Point mutants of a nanobody against a phosphoribosyltransferase domain-containing protein

The target was a phosphoribosyltransferase domain-containing protein from Oscillospiraceae.

Target sequence: MLLPAPGRGGSGMKFLRRLLRSFYPARCPYCGKVTTPFEEGCKNCVSQNPGQSEAFWIYHPYWGNDNIELICCSAWPYWDKPKAAVLRFKFHGRREYAESFGLSMARSVKENFSSAAFDLVCEIPLTKRRRRERGFDQARLLAKELARGLKLPYVSALEKPKGNRIQHELSFAERWENVKGVYRLKRKIDVRGKTVLLCDDIVTSGATMWEAGRVLLQHGAKAVYGVSLCRAKKWETEG

Starting nanobody, numbered sequentially along the chain: QVQLQESGGGLVQAGGSLRLSCAASGNTFSRGRMGWYRQAPGKEREFVAAISYTGYAKYADSVKGRFTISRDNAKNTVYLQMNSLKPEDTAVYYCASGRNKYWGQGTQVTVSS

Here is the predicted structure of the unmutated complex.
């Protein structure tokens, strides 16, 4: 029998949170062993993960003049242990990895964007259908953990009102066509003059990040930066 | 026709400073990155600095802390402030846009010891 303690004058929610935390210890996303909370993972796994990428440009390869370019960083390459960990998070319900992933992305942002001052963190949204299919909103959870790690406000600024084709099934050119117009700013959100940090789990071609960034800039954002946990495959050098 | 025009080069003693400017004309000033490259005699052209439309800058390791890139989007102009110049900074400096599709004619920077 587990009952709230006598004299619960105002701390019932805190007690429940502490109780839940006691039953769900931090685990390394890479090896699964219990680890120190508030870390990217156990030191052995983190030290053996593949090297970190420098910040990289995302641009639309087929956009005409007046193209925008976003600067983005990622905590890990999409390979080996980081790849496996993010797949477990997305498809096997490993929600507990979000804190570690948030810290990894926060480290990457601090290392690559140390002179930037961000006003908010925003996720690349899923459709309602995709959220139902997965049973949780991993994009939102990652962005919340990133925002906490950076001590920034989290704002769910964008929506994806209708679905499109799955990006990883598409050719390079198709990925860029597939994202046209899929995001919009939520009605009551004002990003004018704001520096926004966009958060996603995996960046490949950069099409989704680019389109989301374009919408924010179109609505008056001062600047948009990107961060992801993983970066897959080189699509373009900075040249 | 797309045109980029550099200016501000010249002769300066080691430890000195110069400020380069690159004015874009026509439809060359984009919301994409603008950059500076340099080429010393007998060497390949190398990256110096780039800046996004919103002001994020990247630098080659050899110039970090000494050079500052900036842009004025209203004036269609990008700048390179070069401080603590060294003889190895001697080169023709080129402005680039359009992901290195468009280049200026270059401006000579010479740093004497």
């Amino acid at each position: 029998m587990l009952l709230p303690a006598p004299g619960r004058g105002g701390s019932g929610m805190k007690f429940l949170r502490r109780l839940l935390r006691s039953f769900y210890p931090a685990r390394c996303p890479y090896c699964g062993k219990v680890t120190t909370p508030f870390e990217e993972g156990c030191k052995n796994c983190v030290s053996q993960n593949p090297g970190q990428s420098e910040a990289f440009w995302i641009y639309h390869p087929y956009w005409g003049n007046d193209n925008i370019e976003l600067i983005c960083c990622s905590a890990w390459p999409y390979w080996d242990k980081p790849k496996a960990a993010v797949l477990r998070f997305k498809f096997h319900g490993r929600r507990e990895y979000a804190e570690s992933f948030g810290l990894s992305m926060a480290r990457s942002v601090k290392e690559n964007f140390s002179s930037a001052a961000f006003d908010l963190v925003c996720e690349i949204p899923l459709t309602k259908r995709r959220r139902r299919e997965r049973g949780f909103d991993q994009a939102r959870l990652l962005a919340k953990e990133l925002a906490r790690g950076l001590k920034l406000p989290y704002v769910s600024a964008l929506e994806k009102p209708k679905g499109n084709r799955i990006q990883h099934e598409l050719s390079f050119a198709e990925r860029w066509e597939n994202v046209k117009g899929v995001y919009r700013l939520k009605r009551k959100i004002d990003v004018r003059g704001k520096t926004v940090l966009l958060c996603d789990d995996i960046v490949t071609s950069g099409a989704t990040m680019w389109e989301a960034g374009r919408v924010l800039l179109q609505h008056g954002a001062k600047a948009v930066y990107g961060v992801s946990l993983c970066r897959a495959k080189k699509w373009e050098t900075e040249g | 026709q797309v045109q980029l025009q550099e200016s501000g080069g010249g002769l300066v003693q080691a430890g000195g400073s110069l400020r380069l400017s690159c004015a874009a004309s026509g439809n060359t000033f984009s919301r994409g990155r603008m950059g500076w490259y340099r080429q010393a005699p007998g060497k390949e052209r190398e990256f110096v600095a780039a800046i996004s439309y919103t002001g994020y800058a990247k630098y080659a390791d050899s110039v970090k802390g000494r050079f500052t890139i900036s842009r004025d989007n209203a004036k269609n102009t990008v700048y390179l402030q070069m401080n603590s110049l060294k003889p190895e900074d001697t080169a023709v400096y080129y402005c680039a846009s359009g992901r290195n599709k468009y280049w200026g004619q270059g401006t000579q920077v010479t740093v004497s010891s």

All structures and effects on binding described here are estimates from structure prediction, not measurements.

The model indicated that R31Q weakened the interface. In CDR1 of the starting nanobody, R31 formed a salt bridge with target D66, lay against I68 and made main-chain hydrogen bonds to N67 and E69. Glutamine cannot form a salt bridge, but the mutant could not be placed reliably on the target, so the cause remained uncertain.

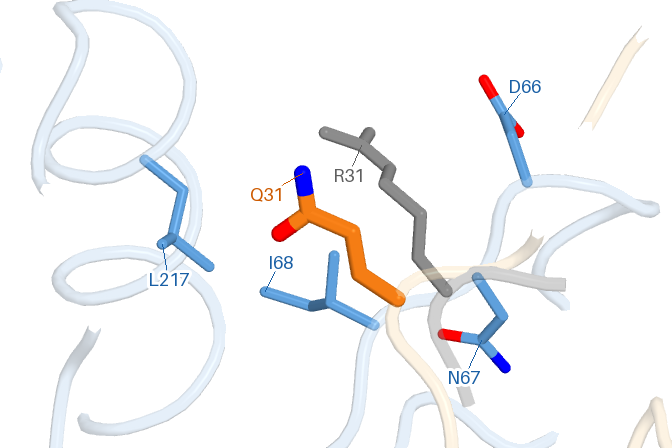
R31Q beside target D66, N67 and I68, with the old side chain gray, the new one orange and target residues blue. Dashes in these pictures mark polar contacts in a single prediction; the text counts only contacts that most of the models share.

G32V probably left the nanobody binding more tightly. The CDR1 glycine had offered only a main-chain hydrogen bond to target N67, whereas valine rested against Y59, N67 and I68, plausibly adding buried surface. Binder R31 also reached target L217, and binder Y53 replaced its neighbor T54 against target A223 while hydrogen bonding to the V224 backbone. This mutant became the parent.

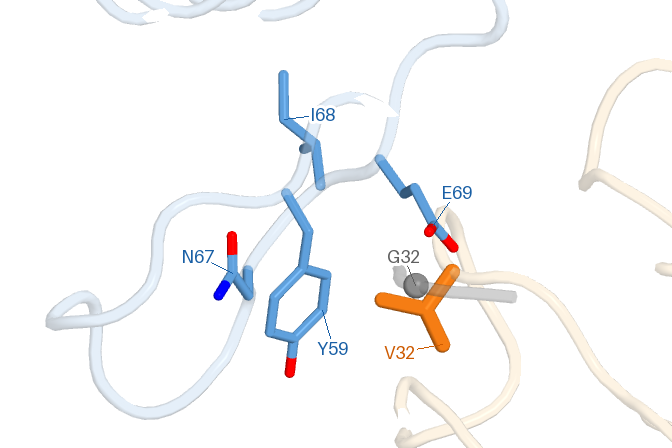
G32V with target Y59, N67, I68 and E69.

R33E, also in CDR1, was expected to worsen binding greatly. The arginine had lain against target W57 and E69, holding the latter by a salt bridge and a backbone hydrogen bond. The mutant gave no dependable complex, presumably because it set one negative charge against another. The parent was retained.

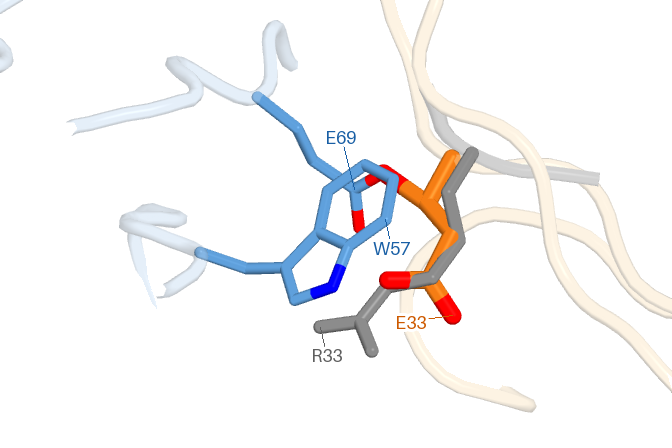
R33E with target W57 and E69.

According to the model, Y53V severely weakened the interface. The CDR2 tyrosine had contacted target A223 and hydrogen bonded to the backbone of V224, both in a strand. Valine is shorter and lacks a hydroxyl, which may explain why no credible binding mode emerged. The mutation was dropped.

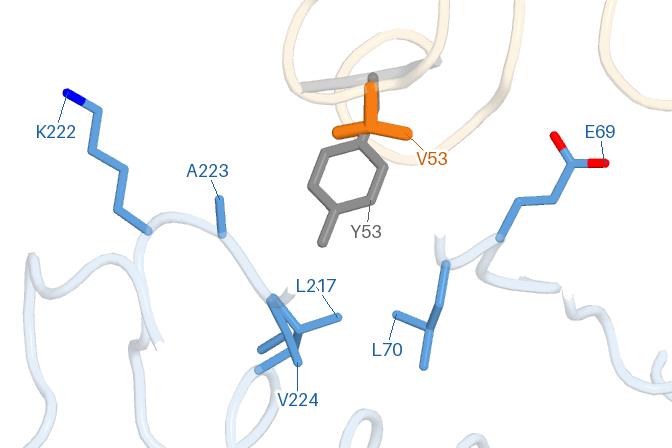
Y53V with target K222, A223 and V224.

Y53R likely left the nanobody binding far less tightly, again without a reliable placement. Arginine is long and can donate hydrogen bonds, so length and polarity alone seemed unable to replace the flat tyrosine ring against target A223 and V224. Tyrosine was kept.

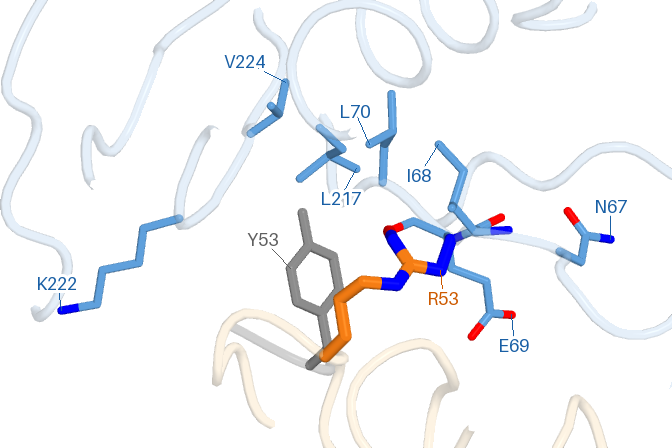
Y53R with target L217, K222 and V224.

R99N, in CDR3, was predicted to improve binding. Both arginine and asparagine lay against target Y59, and binder V32 gained contact with target E69. A compact, neutral side chain may have let the loops settle better, although so small a change in contacts did not fully explain the gain. G32V/R99N became the parent.

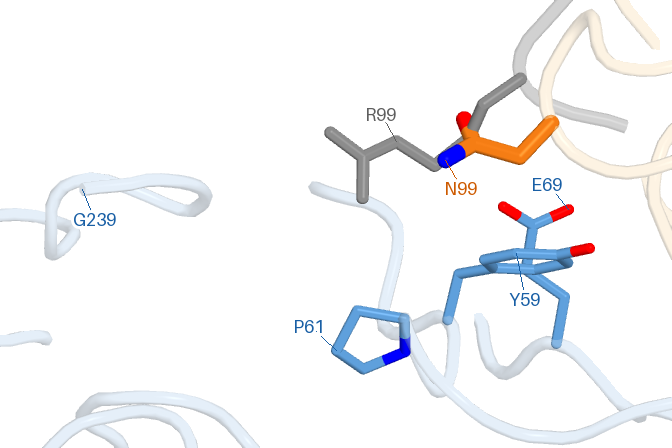
R99N with target Y59, P61 and E69.

The model suggested that G98A left the interface about as strong as before. This CDR3 glycine had no consistent contact with the target, and the added methyl group only grazed target Y59, apparently too lightly to matter. The parent was unchanged.

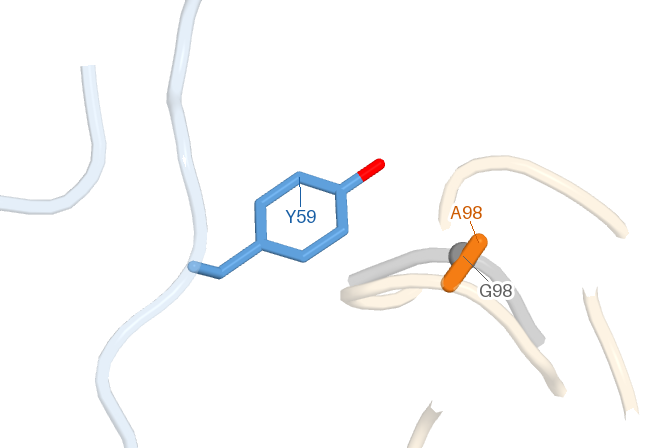
G98A with target Y59.

R31Y probably left the nanobody binding about as tightly as the parent. Tyrosine preserved the contacts with target I68 and L217 and the main-chain hydrogen bond to E69, but lost the arginine's hydrogen bond to the K222 backbone. Positive charge thus seemed dispensable in this parent, where R31 no longer paired with target D66. The mutation was not adopted.

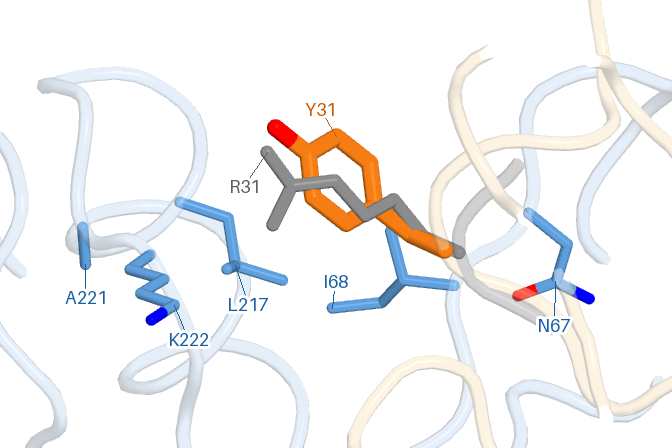
R31Y with target I68, L217 and K222.

R33A was expected to worsen binding. Alanine still touched target W57 and made backbone hydrogen bonds to Y59 and E69, and binder Y53 added another to E69. These apparently did not make up for the loss of the salt bridge and of the packing of binder residues 32 and 33 on target E69. Arginine was kept.

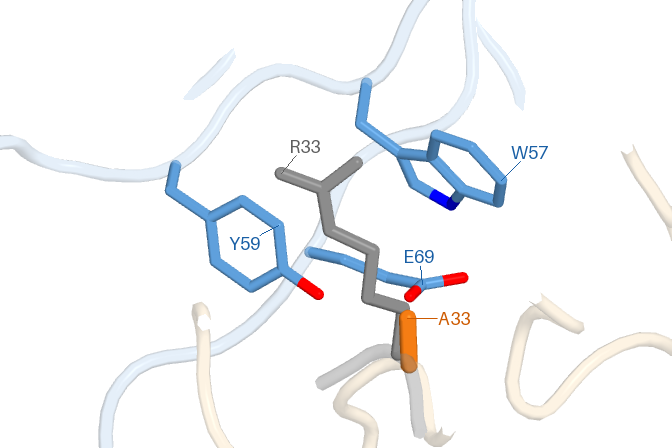
R33A with target W57, Y59 and E69.

In the model, S52T greatly weakened the interface, and no trustworthy complex was obtained. The CDR2 serine had sat against target W57. Threonine adds only a methyl group, which suggested that there was little spare room beside the indole ring. The mutation was discarded.

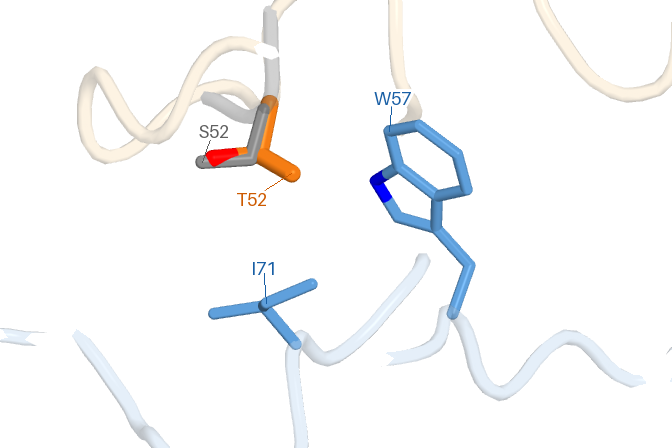
S52T with target W57 and I71.

R33K likely left the nanobody binding less tightly. Lysine lay against target W57 and Y59, hydrogen bonded to Y59 and kept the backbone bond to E69, but formed no salt bridge. Binder Y53 gained contact with target E69, while binder V32 lost target I68. Charge alone appeared insufficient without the reach and geometry of arginine, and the parent was retained.

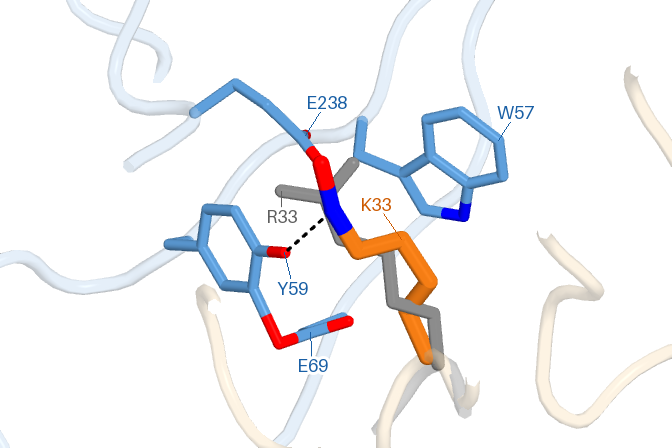
R33K with target W57, Y59 and E69.

V32H was predicted to worsen binding. Histidine exchanged the valine's packing on target N67, I68 and E69 for a hydrogen bond to the N65 backbone. Binder Y53 gained contact with target E69, but binder R33 lost its salt bridge to that residue, suggesting that the larger ring disturbed its neighbor. Valine was kept.

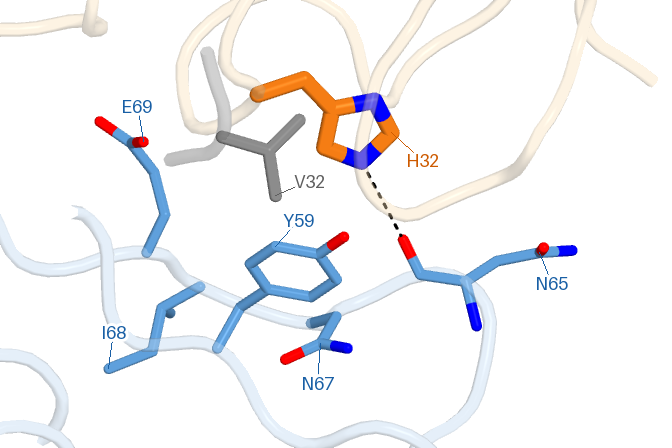
V32H with target N65, N67, I68 and E69.

The model indicated that R33V weakened the interface. Valine maintained the contacts with target W57 and E69, including the backbone hydrogen bond, but the salt bridge was absent and binder V32 lost target I68. As with alanine and lysine, the missing ion pair was the likeliest cause. The parent was unchanged.

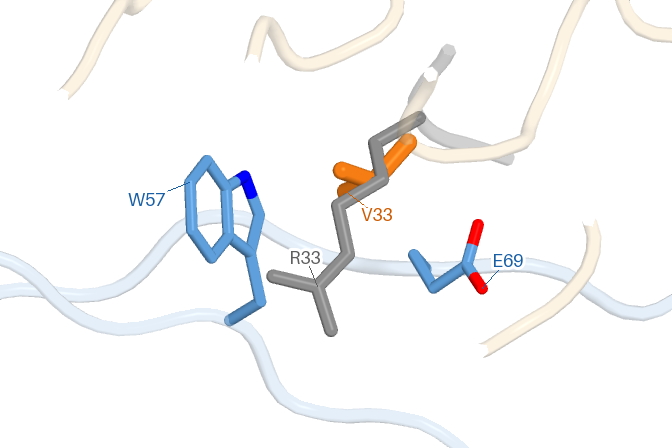
R33V with target W57 and E69.

S52G probably left the nanobody binding much more tightly. Glycine made only glancing contact with target W57, and binder Y56 now packed against that tryptophan. This outweighed, in the model, the loss of the contact between binder V32 and target I68, the backbone bond from binder R33 to target E69, and a hydrogen bond from binder T54 to target Y225. Together with S52T, the result suggested that clearing space at position 52 let the aromatic rings meet. G32V/S52G/R99N became the parent.

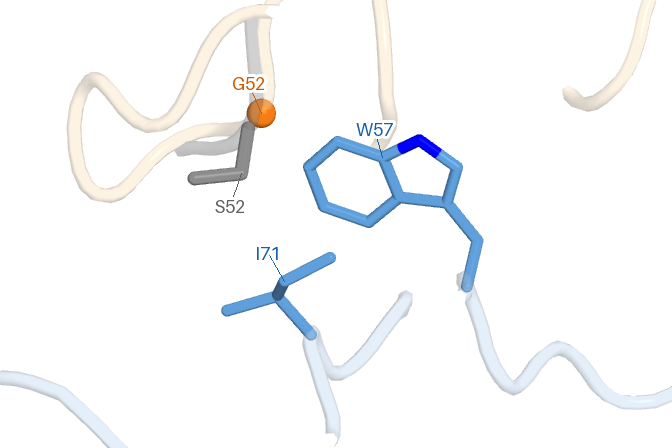
S52G with target W57 and I71.

R31Y, repeated in this parent, was expected to leave binding essentially unchanged. Tyrosine kept the contact with target I68 and the main-chain bond to E69, added L217 and lost the bond to the K222 backbone, while binder T54 regained its hydrogen bond to target Y225. The gains and the loss seemed to cancel, and arginine was retained.

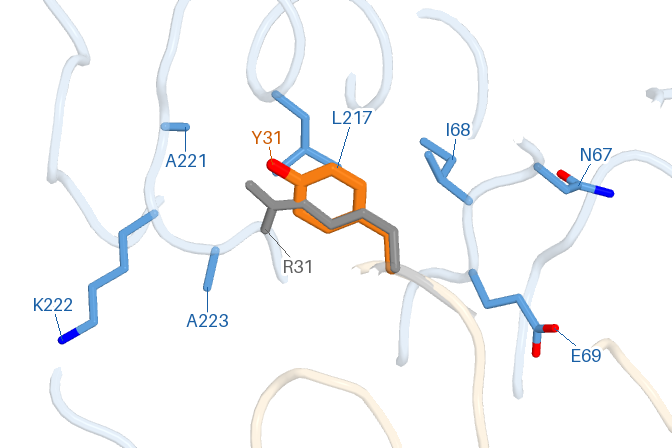
R31Y with target I68, E69, L217 and K222.

According to the model, T54P in CDR2 severely weakened the interface. Proline lay against target Y225 as threonine had and added a backbone hydrogen bond to it, and binder V32 and R33 recovered their links to target I68 and E69, respectively. However, binder Y53 lost target A223 and V224, and binder R31 lost its bond to target K222. The rigid proline may have bent the loop enough to unseat the adjacent tyrosine. The mutation was dropped.

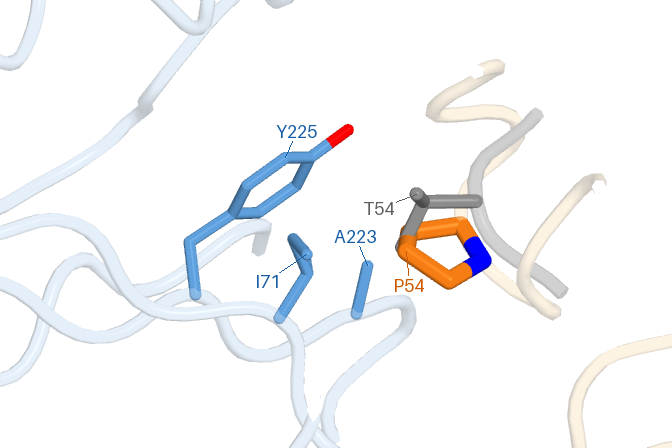
T54P with target I71, A223 and Y225.

The reversion V32G likely left the nanobody binding about as tightly as the parent. Valine had rested on target N67 and E69, which glycine merely brushed. Its earlier advantage seemed to have faded once S52G and R99N were present, perhaps because it no longer reached target Y59 or I68. The parent was retained.

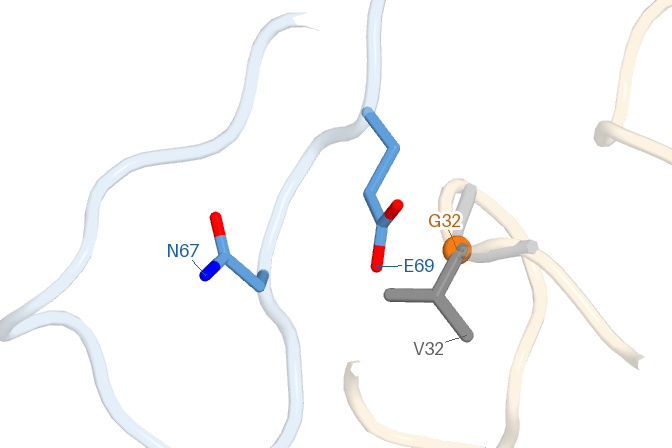
V32G with target N67 and E69.

The best design was G32V/S52G/R99N, predicted to bind far better than the starting nanobody, although its modelled interface was only moderately confident.

Final nanobody: QVQLQESGGGLVQAGGSLRLSCAASGNTFSRVRMGWYRQAPGKEREFVAAIGYTGYAKYADSVKGRFTISRDNAKNTVYLQMNSLKPEDTAVYYCASGNNKYWGQGTQVTVSS

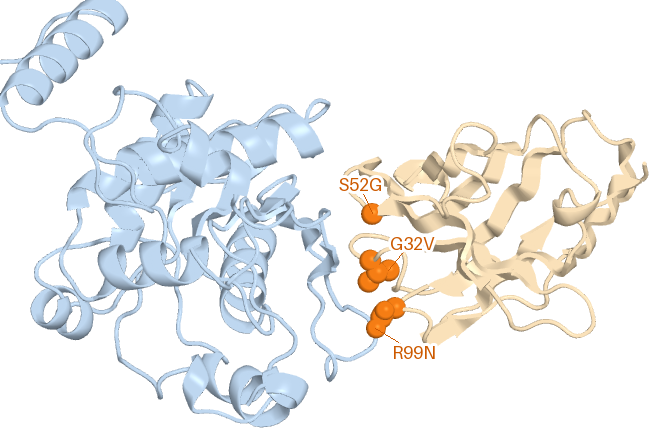
The whole final complex, with the target pale blue, the binder pale orange and side chains that differ from the start as orange spheres.

Overall, the predictions favored a binder built around target W57, E69 and the strand from A223 to Y225. They favored arginine at binder position 33, lying on W57 and paired with E69, and tyrosine at 53, contacting A223 and the V224 backbone. Glycine was preferred at 52, apparently leaving room for binder Y56, which in the final complex lay against target A55, W57, I71 and F113. Asparagine was preferred to arginine at 99, where it finally hydrogen bonded to target Y59 and E69. Position 31 accepted arginine or tyrosine against target I68, and position 32 ultimately accepted valine or glycine. The predictions disfavored every tested replacement of binder R33 or Y53, including an acidic residue facing target E69, as well as threonine at 52, proline at 54, histidine at 32 and, in the starting design, glutamine at 31.